A helical binder has an awkward chemical problem to solve on anthranilate synthase component II, the glutamine amidotransferase subunit, here from Pseudomonadota. The site mixes aromatic rings with small polar side chains and exposed backbone, much of it in loops. Covering the rings sheds water favorably, but any polar group buried along the way needs a new hydrogen-bond partner.

The target sequence: MIYIIDHHDSFTQNVVHQFQNFDEVVCTNFNEINQNKLKKADIIVFSPGPGAPKDYPISSEIYKKFKGKKKIIGICLGFQQILHCENGKIVEQKKIYHGFQSKIKVTSKNSLFKKNSQFTVGRYHSLKLKEPFAAKNFEITMRCAISNTAMTIENNKEKIFGFQFHPESFLTENGNLLIKKILSA

The starting design, a 64-residue minibinder: NREEFLKFLESKSKKEVRRIFASIERELYFQMKRVKDRNSKEYKELKRQMSELFEIYEEWLKRQ

The predicted pose of the binder on its target:
Amino acid sequence: MIYIIDHHDSFTQNVVHQFQNFDEVVCTNFNEINQNKLKKADIIVFSPGPGAPKDYPISSEIYKKFKGKKKIIGICLGFQQILHCENGKIVEQKKIYHGFQSKIKVTSKNSLFKKNSQFTVGRYHSLKLKEPFAAKNFEITMRCAISNTAMTIENNKEKIFGFQFHPESFLTENGNLLIKKILSA
Amino acid sequence: NREEFLKFLESKSKKEVRRIFASIERELYFQMKRVKDRNSKEYKELKRQMSELFEIYEEWLKRQ
């Protein structure tokens, strides 16, 4: 069972629909966490949402509690939430992406995805990871082909994965394939 | 209206259909972004429409 934490996002139901292709999904708002179902979940997903990771201390607490115990997936804000909890800095970017496509490239041979593979992805975000960034067992594995902005984070030892882009968006080509790959890991 | 939309899409390629849906998704996103209260009836209706877009796409896929 997959537990999705909703951060009042525009895309939450589309995230739910995408993950429902693969497993049973429970989705609750960050203010209405069902503790019993959360404990039973195999996978926790942090949804997109407005604002920044510091606005969601409840989600930071859940991440820290279950890191290394459950598979964790973060999308957009959720990607940033993971990185924030790993002492990454989340900063404004000069170009704000609201409904844009980017080509991204796999830059690491250690990724679940084949190095040098490219994907076209949909972006709806104003914040990004500030680099340099390092955390034990984490690697930035895909980057925007033009700006080199970090677009994915992977920790295959603890099964923690994050996407800065929106795999559930119609702007993202083969989003289901990307989700299937990290769910199989 | 849903059936008429699905019939309109019948002859289109997957690439064309995804382009149409991406345009509607983007428009809905901008409308939702303008709503200040995400607990409002207005926001909830827009969120329902965003979810419905995905449901219609899945139904189109089943008919292919």
């Amino acid at each position: 069972m997959i537990y999705i934490i909703d951060h009042h996002d525009s895309f939450t139901q589309n995230v739910v629909h995408q993950f429902q292709n693969f497993d049973e999904v429970v989705c609750t708002n960050f203010n209405e966490i069902n503790q019993n179902k959360l404990k039973k979940a195999d996978i926790i997903v942090f949804s997109p949402g407005p604002g920044a990771p510091k606005d969601y201390p409840i989600s930071s607490e859940i991440y820290k509690k279950f890191k290394g115990k459950k598979k964790i997936i973060g999308i957009c804000l959720g990607f940033q939430q993971i990185l924030h909890c790993e002492n990454g800095k989340i900063v404004e970017q000069k170009k704000i992406y609201h409904g844009f496509q980017s080509k991204i490239k796999v830059t690491s041979k250690n990724s679940l995805f084949k190095k040098n593979s490219q994907f076209t992805v949909g972006r709806y975000h104003s914040l990004k990871l500030k680099e340099p960034f390092a955390a034990k067992n984490f690697e930035i594995t895909m980057r925007c082909a033009i700006s080199n902005t970090a677009m994915t984070i992977e920790n295959n030892k603890e099964k923690i994965f994050g996407f800065q882009f929106h795999p559930e968006s119609f702007l993202t080509e083969n989003g289901n394939l990307l989700i299937k790959k990290i769910l199989s890991a | 209206n849903r059936e008429e939309f699905l019939k309109f899409l019948e002859s289109k390629s997957k690439k064309e259909v995804r382009r149409i849906f991406a345009s509607i998704e983007r428009e809905l996103y901008f409308q939702m972004k303008r709503v200040k209260d995400r607990n409002s009836k207005e926001y909830k209706e827009l969120k329902r429409q965003m979810s419905e877009l995905f449901e219609i796409y899945e139904e189109w896929l089943k008919r292919q």

The binder meets the target with its second and third helices and the loop between them. All structures and binding effects here are computed, not measured. Substitutions are always in the binder, and each mutant is built on, and compared with, the running best.

The first mutant is E25Q+K47R. E25, on helix 2, lies against the target's F11, S169 and F170 and hydrogen-bonds to Y124, S169 and the F170 backbone. K47, on helix 3, forms a salt bridge with the target's D6 and bonds to the D9 backbone. With both substitutions, binding is likely to be poorer. R47 keeps lysine's interactions and adds a bond to the target's T12, while Q25 loses the bond to Y124. Trading a carboxylate for an amide is the likelier culprit, though the pair cannot prove it.

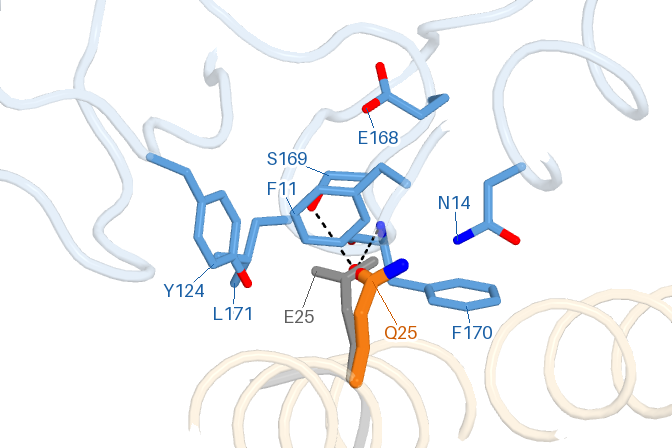
E25Q among the target's F11, Y124, S169 and F170, with the old side chain gray, the new one orange and target residues blue. Throughout, dashed lines are the polar contacts of just the one model drawn; the text counts only contacts that most of the models share.

E25L changes that glutamate alone, putting a hydrocarbon where it bonds to the target's Y124, S169 and F170. Predicted affinity turns out far lower, and the binder has no reliable placement. Leucine might seem suited to the nearby rings, but it cannot accept hydrogen bonds, so it probably leaves two hydroxyls and a backbone group without their partner.

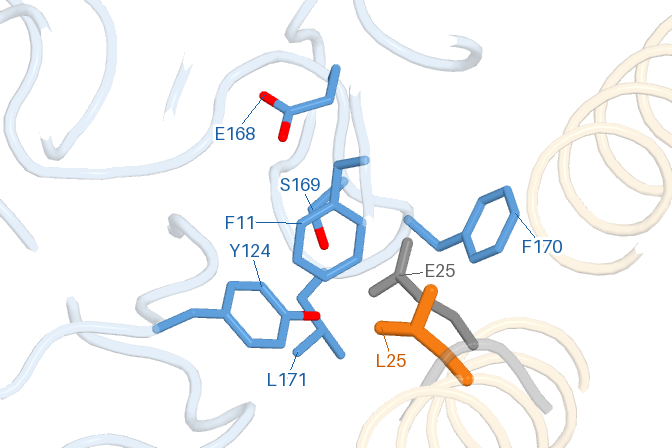
E25L beside the target's F11, Y124, S169 and F170.

F21H+Y29H replaces two rings on helix 2. F21 rests on the target's F170, while Y29 touches F11, H98 and Y124 and hydrogen-bonds to H98. With the histidines introduced, modelled affinity falls steeply. No dependable complex emerges. Smaller, more polar rings may cover these aromatic patches poorly, but either substitution could be responsible.

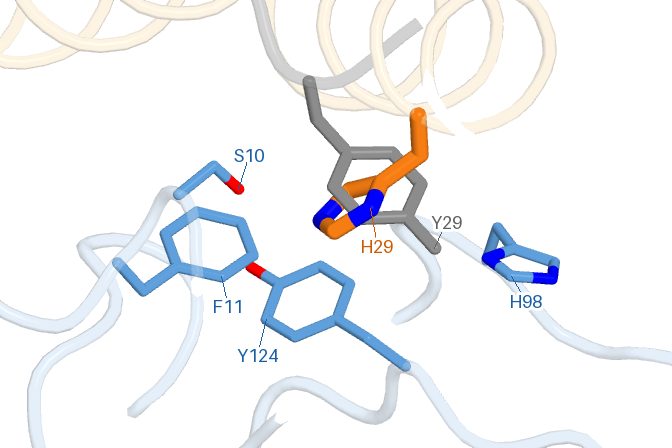
Y29H near the target's F11, H98 and Y124.

F21W+M50D enlarges the ring that meets the target's F170 and puts a charge on helix 3, where M50 lies against the target's F11. This mutant is expected to bind far worse than the running best. Its position on the target is uncertain. Burying aspartate against phenylalanine would be costly, and tryptophan may be too bulky, but the two effects cannot be separated.

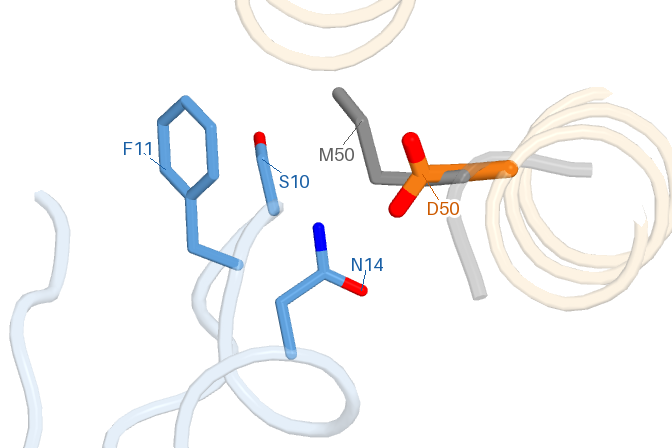
M50D, laid onto the earlier design's pose, with the target's S10, F11 and N14.

M32S shortens a helix 2 side chain that leans on the target's S10. Binding is likely to be better, and M32S joins the running best. The serine only grazes S10, but the binder's M50 now reaches that residue and its Y43 settles against the target's H8. Hydrogen bonds from Y29 to the target's H98 and from K47 to the D9 backbone drop out. Removing methionine's bulk may let its neighbors fit more closely around this loop.

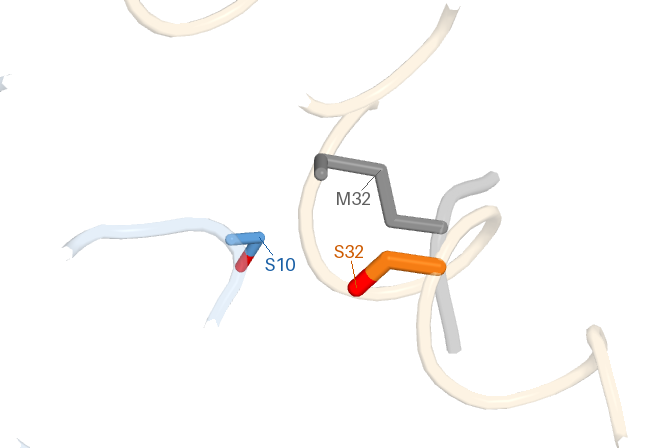
M32S next to the target's S10.

F21Y+F30L alters two helix 2 phenylalanines, which touch the target's F170 and H98 respectively. Computed affinity comes out far lower. Y21 still meets F170 and L30 still meets H98, so the contacts do not explain the drop, and neither substitution can be singled out.

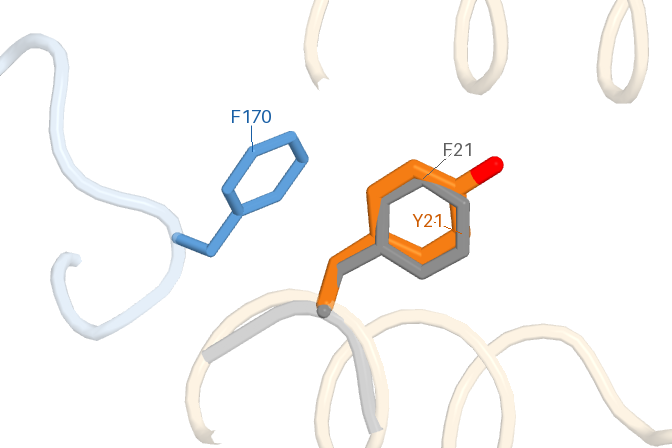
F21Y beside the target's F170.

F54I swaps a ring on helix 3, resting on the target's H17, for a branched aliphatic side chain. Predicted affinity holds about steady, so the running best stays. I54 touches the target's N14 and F170 as well as H17, while the binder's S51 loses its hydrogen bond to H17. These changes may offset each other, and a ring seems optional here.

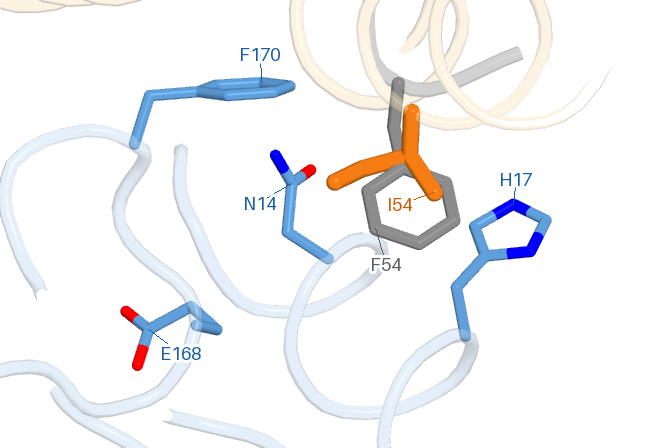
F54I with the target's N14, H17 and F170.

K47M removes the charge that pairs with the target's D6. Against the target, this mutant is likely to do about as well as the running best, and it is not kept. M47 merely brushes the target's D9 and S10, and the binder's Y43 no longer rests on H8. The salt bridge apparently adds little, perhaps because pairing the charges barely repays the cost of taking them out of water.

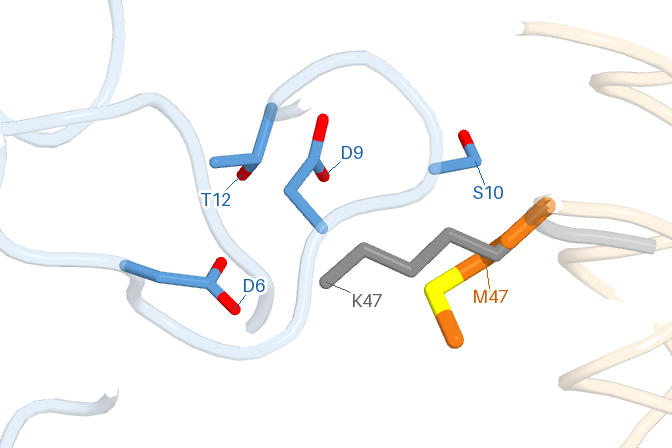
K47M near the target's D6, D9 and S10.

F21L+F54Y changes the phenylalanines lying on the target's F170 and H17. With this pair, binding is likely to be better, and both substitutions are carried forward. L21 still covers F170, while Y54 stays on H17 and adds a hydrogen bond to the target's N21. The binder's R18 loses its bond to the F170 backbone, and E25 its packing against that residue. The new hydroxyl or an easier fit for leucine could explain the gain, but neither is tested alone.

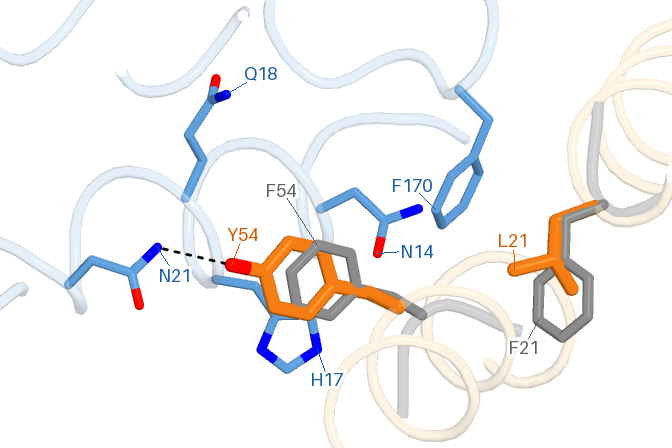
F54Y and F21L with the target's H17, N21 and F170.

L21A+E45S trims the leucine on the target's F170 and replaces a helix 3 glutamate that has no lasting target contact. Modelled affinity is essentially unchanged, and neither substitution is kept. A21 still touches F170, and S45 makes no steady contact either. The binder's R18 and E25 regain their lost F170 interactions, while Y54 trades its bond to the target's N21 for contact with N14. Position 21 seems to need little bulk, possibly because its neighbors compensate.

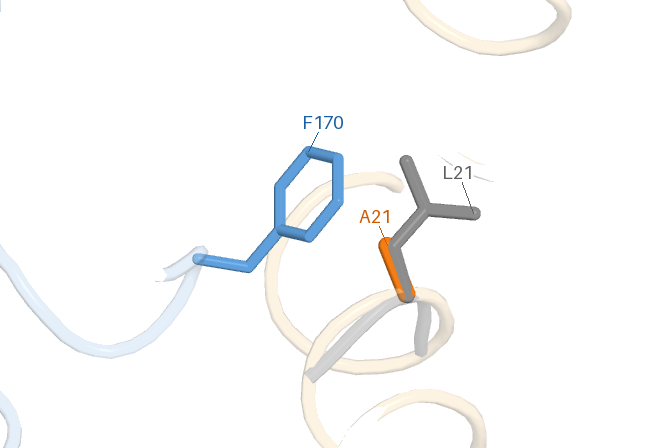
L21A beside the target's F170.

E25D+R38E shortens the glutamate bonded to the target's Y124, S169 and F170, and reverses the charge of R38, a loop residue that touches the target's H8 and P50 and bonds to the H8 backbone. Predicted affinity drops sharply. The complex has no trustworthy arrangement. Aspartate keeps the charge but may not reach its partners, and glutamate cannot donate a hydrogen bond as arginine does. Either loss could matter.

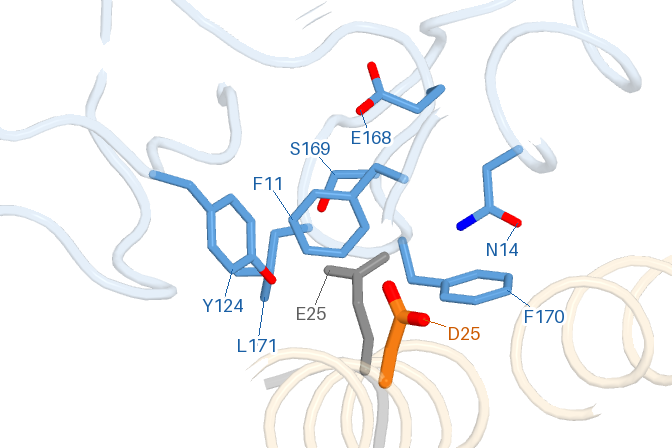
E25D among the target's F11, Y124, S169 and F170.

L53A cuts back a helix 3 leucine that also lies on the target's F170. Its expected binding is about equal to that of the running best, which stays in place. A53 hardly reaches F170, but the binder's R18 and E25 again recover their interactions there. Y54 exchanges its bond to the target's N21 for contact with N14, and K33 leaves the target's H98. With so many side chains around F170, one can evidently shrink at little cost.

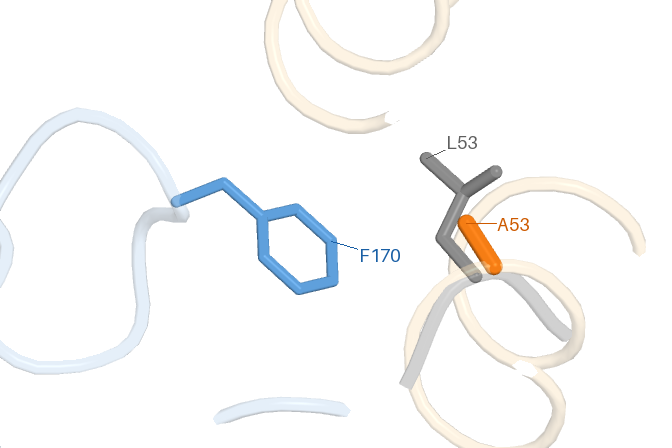
L53A beside the target's F170.

S32V+Y43F removes two hydroxyls. In the running best, S32 hydrogen-bonds to the target's S10, and Y43, on helix 3, bonds to the backbone of H8 and S10. Binding is likely to be comparable, and the pair is set aside. V32 lies against S10, and F43 against the target's H8 and D9. Nonpolar contact seems able to replace these bonds. Valine is also compact, which fits the idea that size matters more than polarity at position 32.

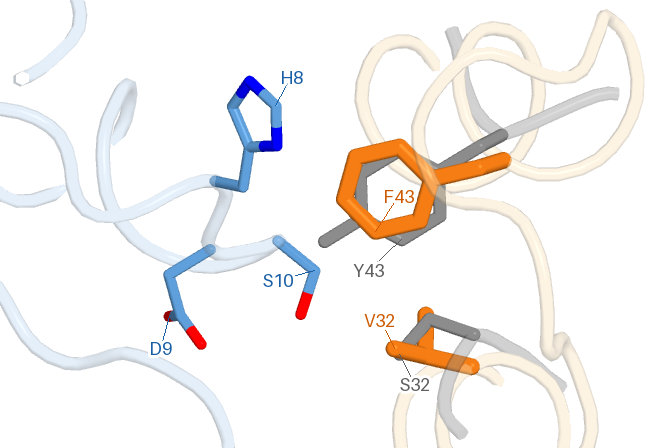
Y43F and S32V with the target's H8, D9 and S10.

E25N+F30H puts a short amide in place of the glutamate bonded to the target's Y124, S169 and F170, and a polar ring in place of the phenylalanine on the target's H98. Computed affinity turns out far lower. N25 only skims its surroundings and makes none of those bonds, H30 scarcely meets H98, and the backbone of the binder's M50 loses a bond to the target's N14. Asparagine probably lacks both the reach and the charge required, though F30H may share the blame.

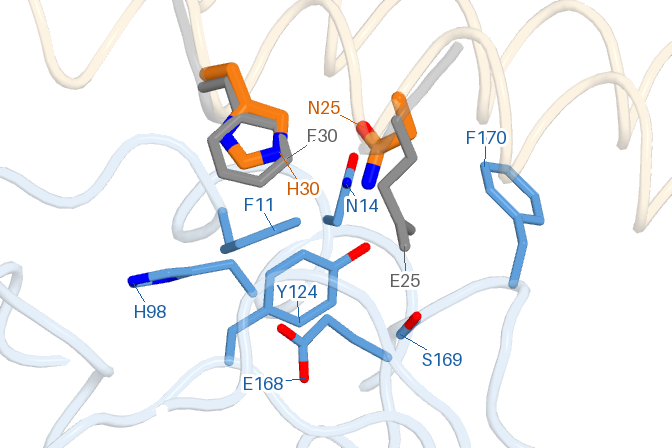
E25N and F30H with the target's H98, Y124, S169 and F170.

Y43N+K47P changes two helix 3 residues. Y43 bonds to the target's H8 and S10 backbone, while K47 pairs with D6 and, in the running best, again bonds to the D9 backbone. Modelled affinity falls. N43 makes no consistent contact, P47 touches the target's S10, and the binder's R38 lets go of H8. Phenylalanine at 43 and methionine at 47 are tolerated in earlier mutants, so losing the ring or distorting the helix with proline is a likelier cause than losing these side chains' polar bonds.

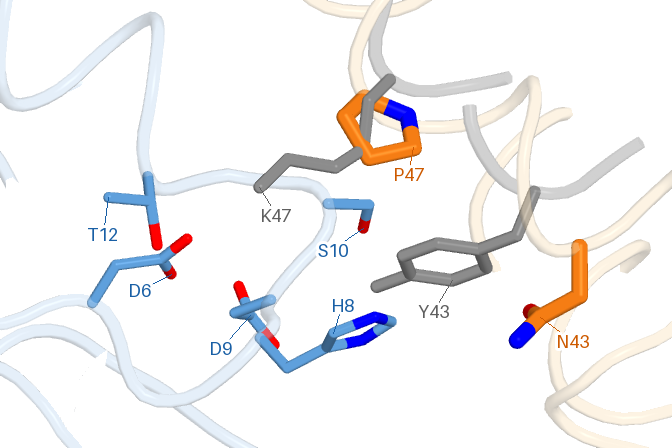
K47P and Y43N with the target's D6, H8, D9 and S10.

E25W places a large indole where the glutamate sits against the target's F11 and bonds to Y124, S169 and F170. This mutant is predicted to bind far worse than the running best. No convincing bound position is found. Tryptophan probably crowds the spot, and like leucine it cannot stand in for a carboxylate as a hydrogen-bond acceptor.

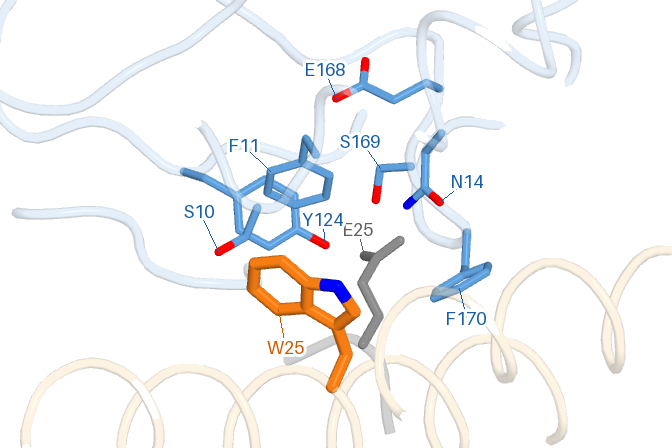
E25W among the target's F11, Y124, S169 and F170.

The best design overall is the start plus F21L+M32S+F54Y, with a confidently modelled interface and better predicted binding than the original.

Its sequence: NREEFLKFLESKSKKEVRRILASIERELYFQSKRVKDRNSKEYKELKRQMSELYEIYEEWLKRQ

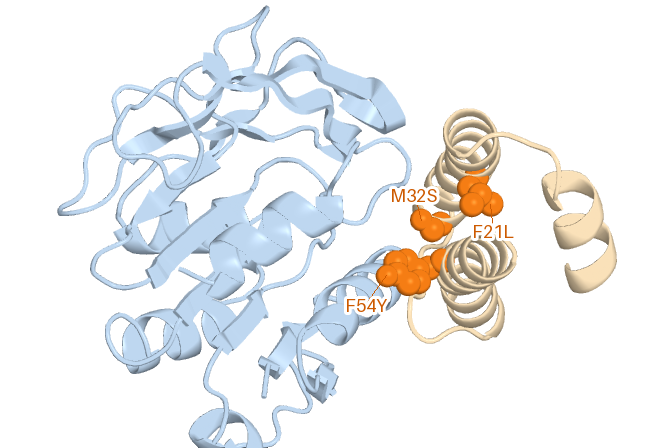
The whole final complex, with the target pale blue, the binder pale orange and the side chains that differ from the start as orange spheres.

Above all, the predictions favor a glutamate at binder position 25, reaching the target's Y124, S169 and F170 backbone. Every mutant that replaces it fares worse, although only leucine and tryptophan are tested alone. Around it, they favor nonpolar cover for the target's rings: Y29 and M50 on F11, F30 on H98, and leucine or alanine at 21 and 53 near F170. The case for keeping Y29, F30 and M50 rests on paired substitutions, as does the warning against histidine, tryptophan or tyrosine at 21.

Along the target's H8 to S10 loop, the predictions favor a compact residue at 32 and a ring at 43, with R38 best left in place, while the salt bridge from 47 appears optional. Position 54 accommodates a ring or isoleucine against the target's H17, with tyrosine in the best design. The other choices to avoid, again judging from pairs, are an acid at 50 and a proline within helix 3.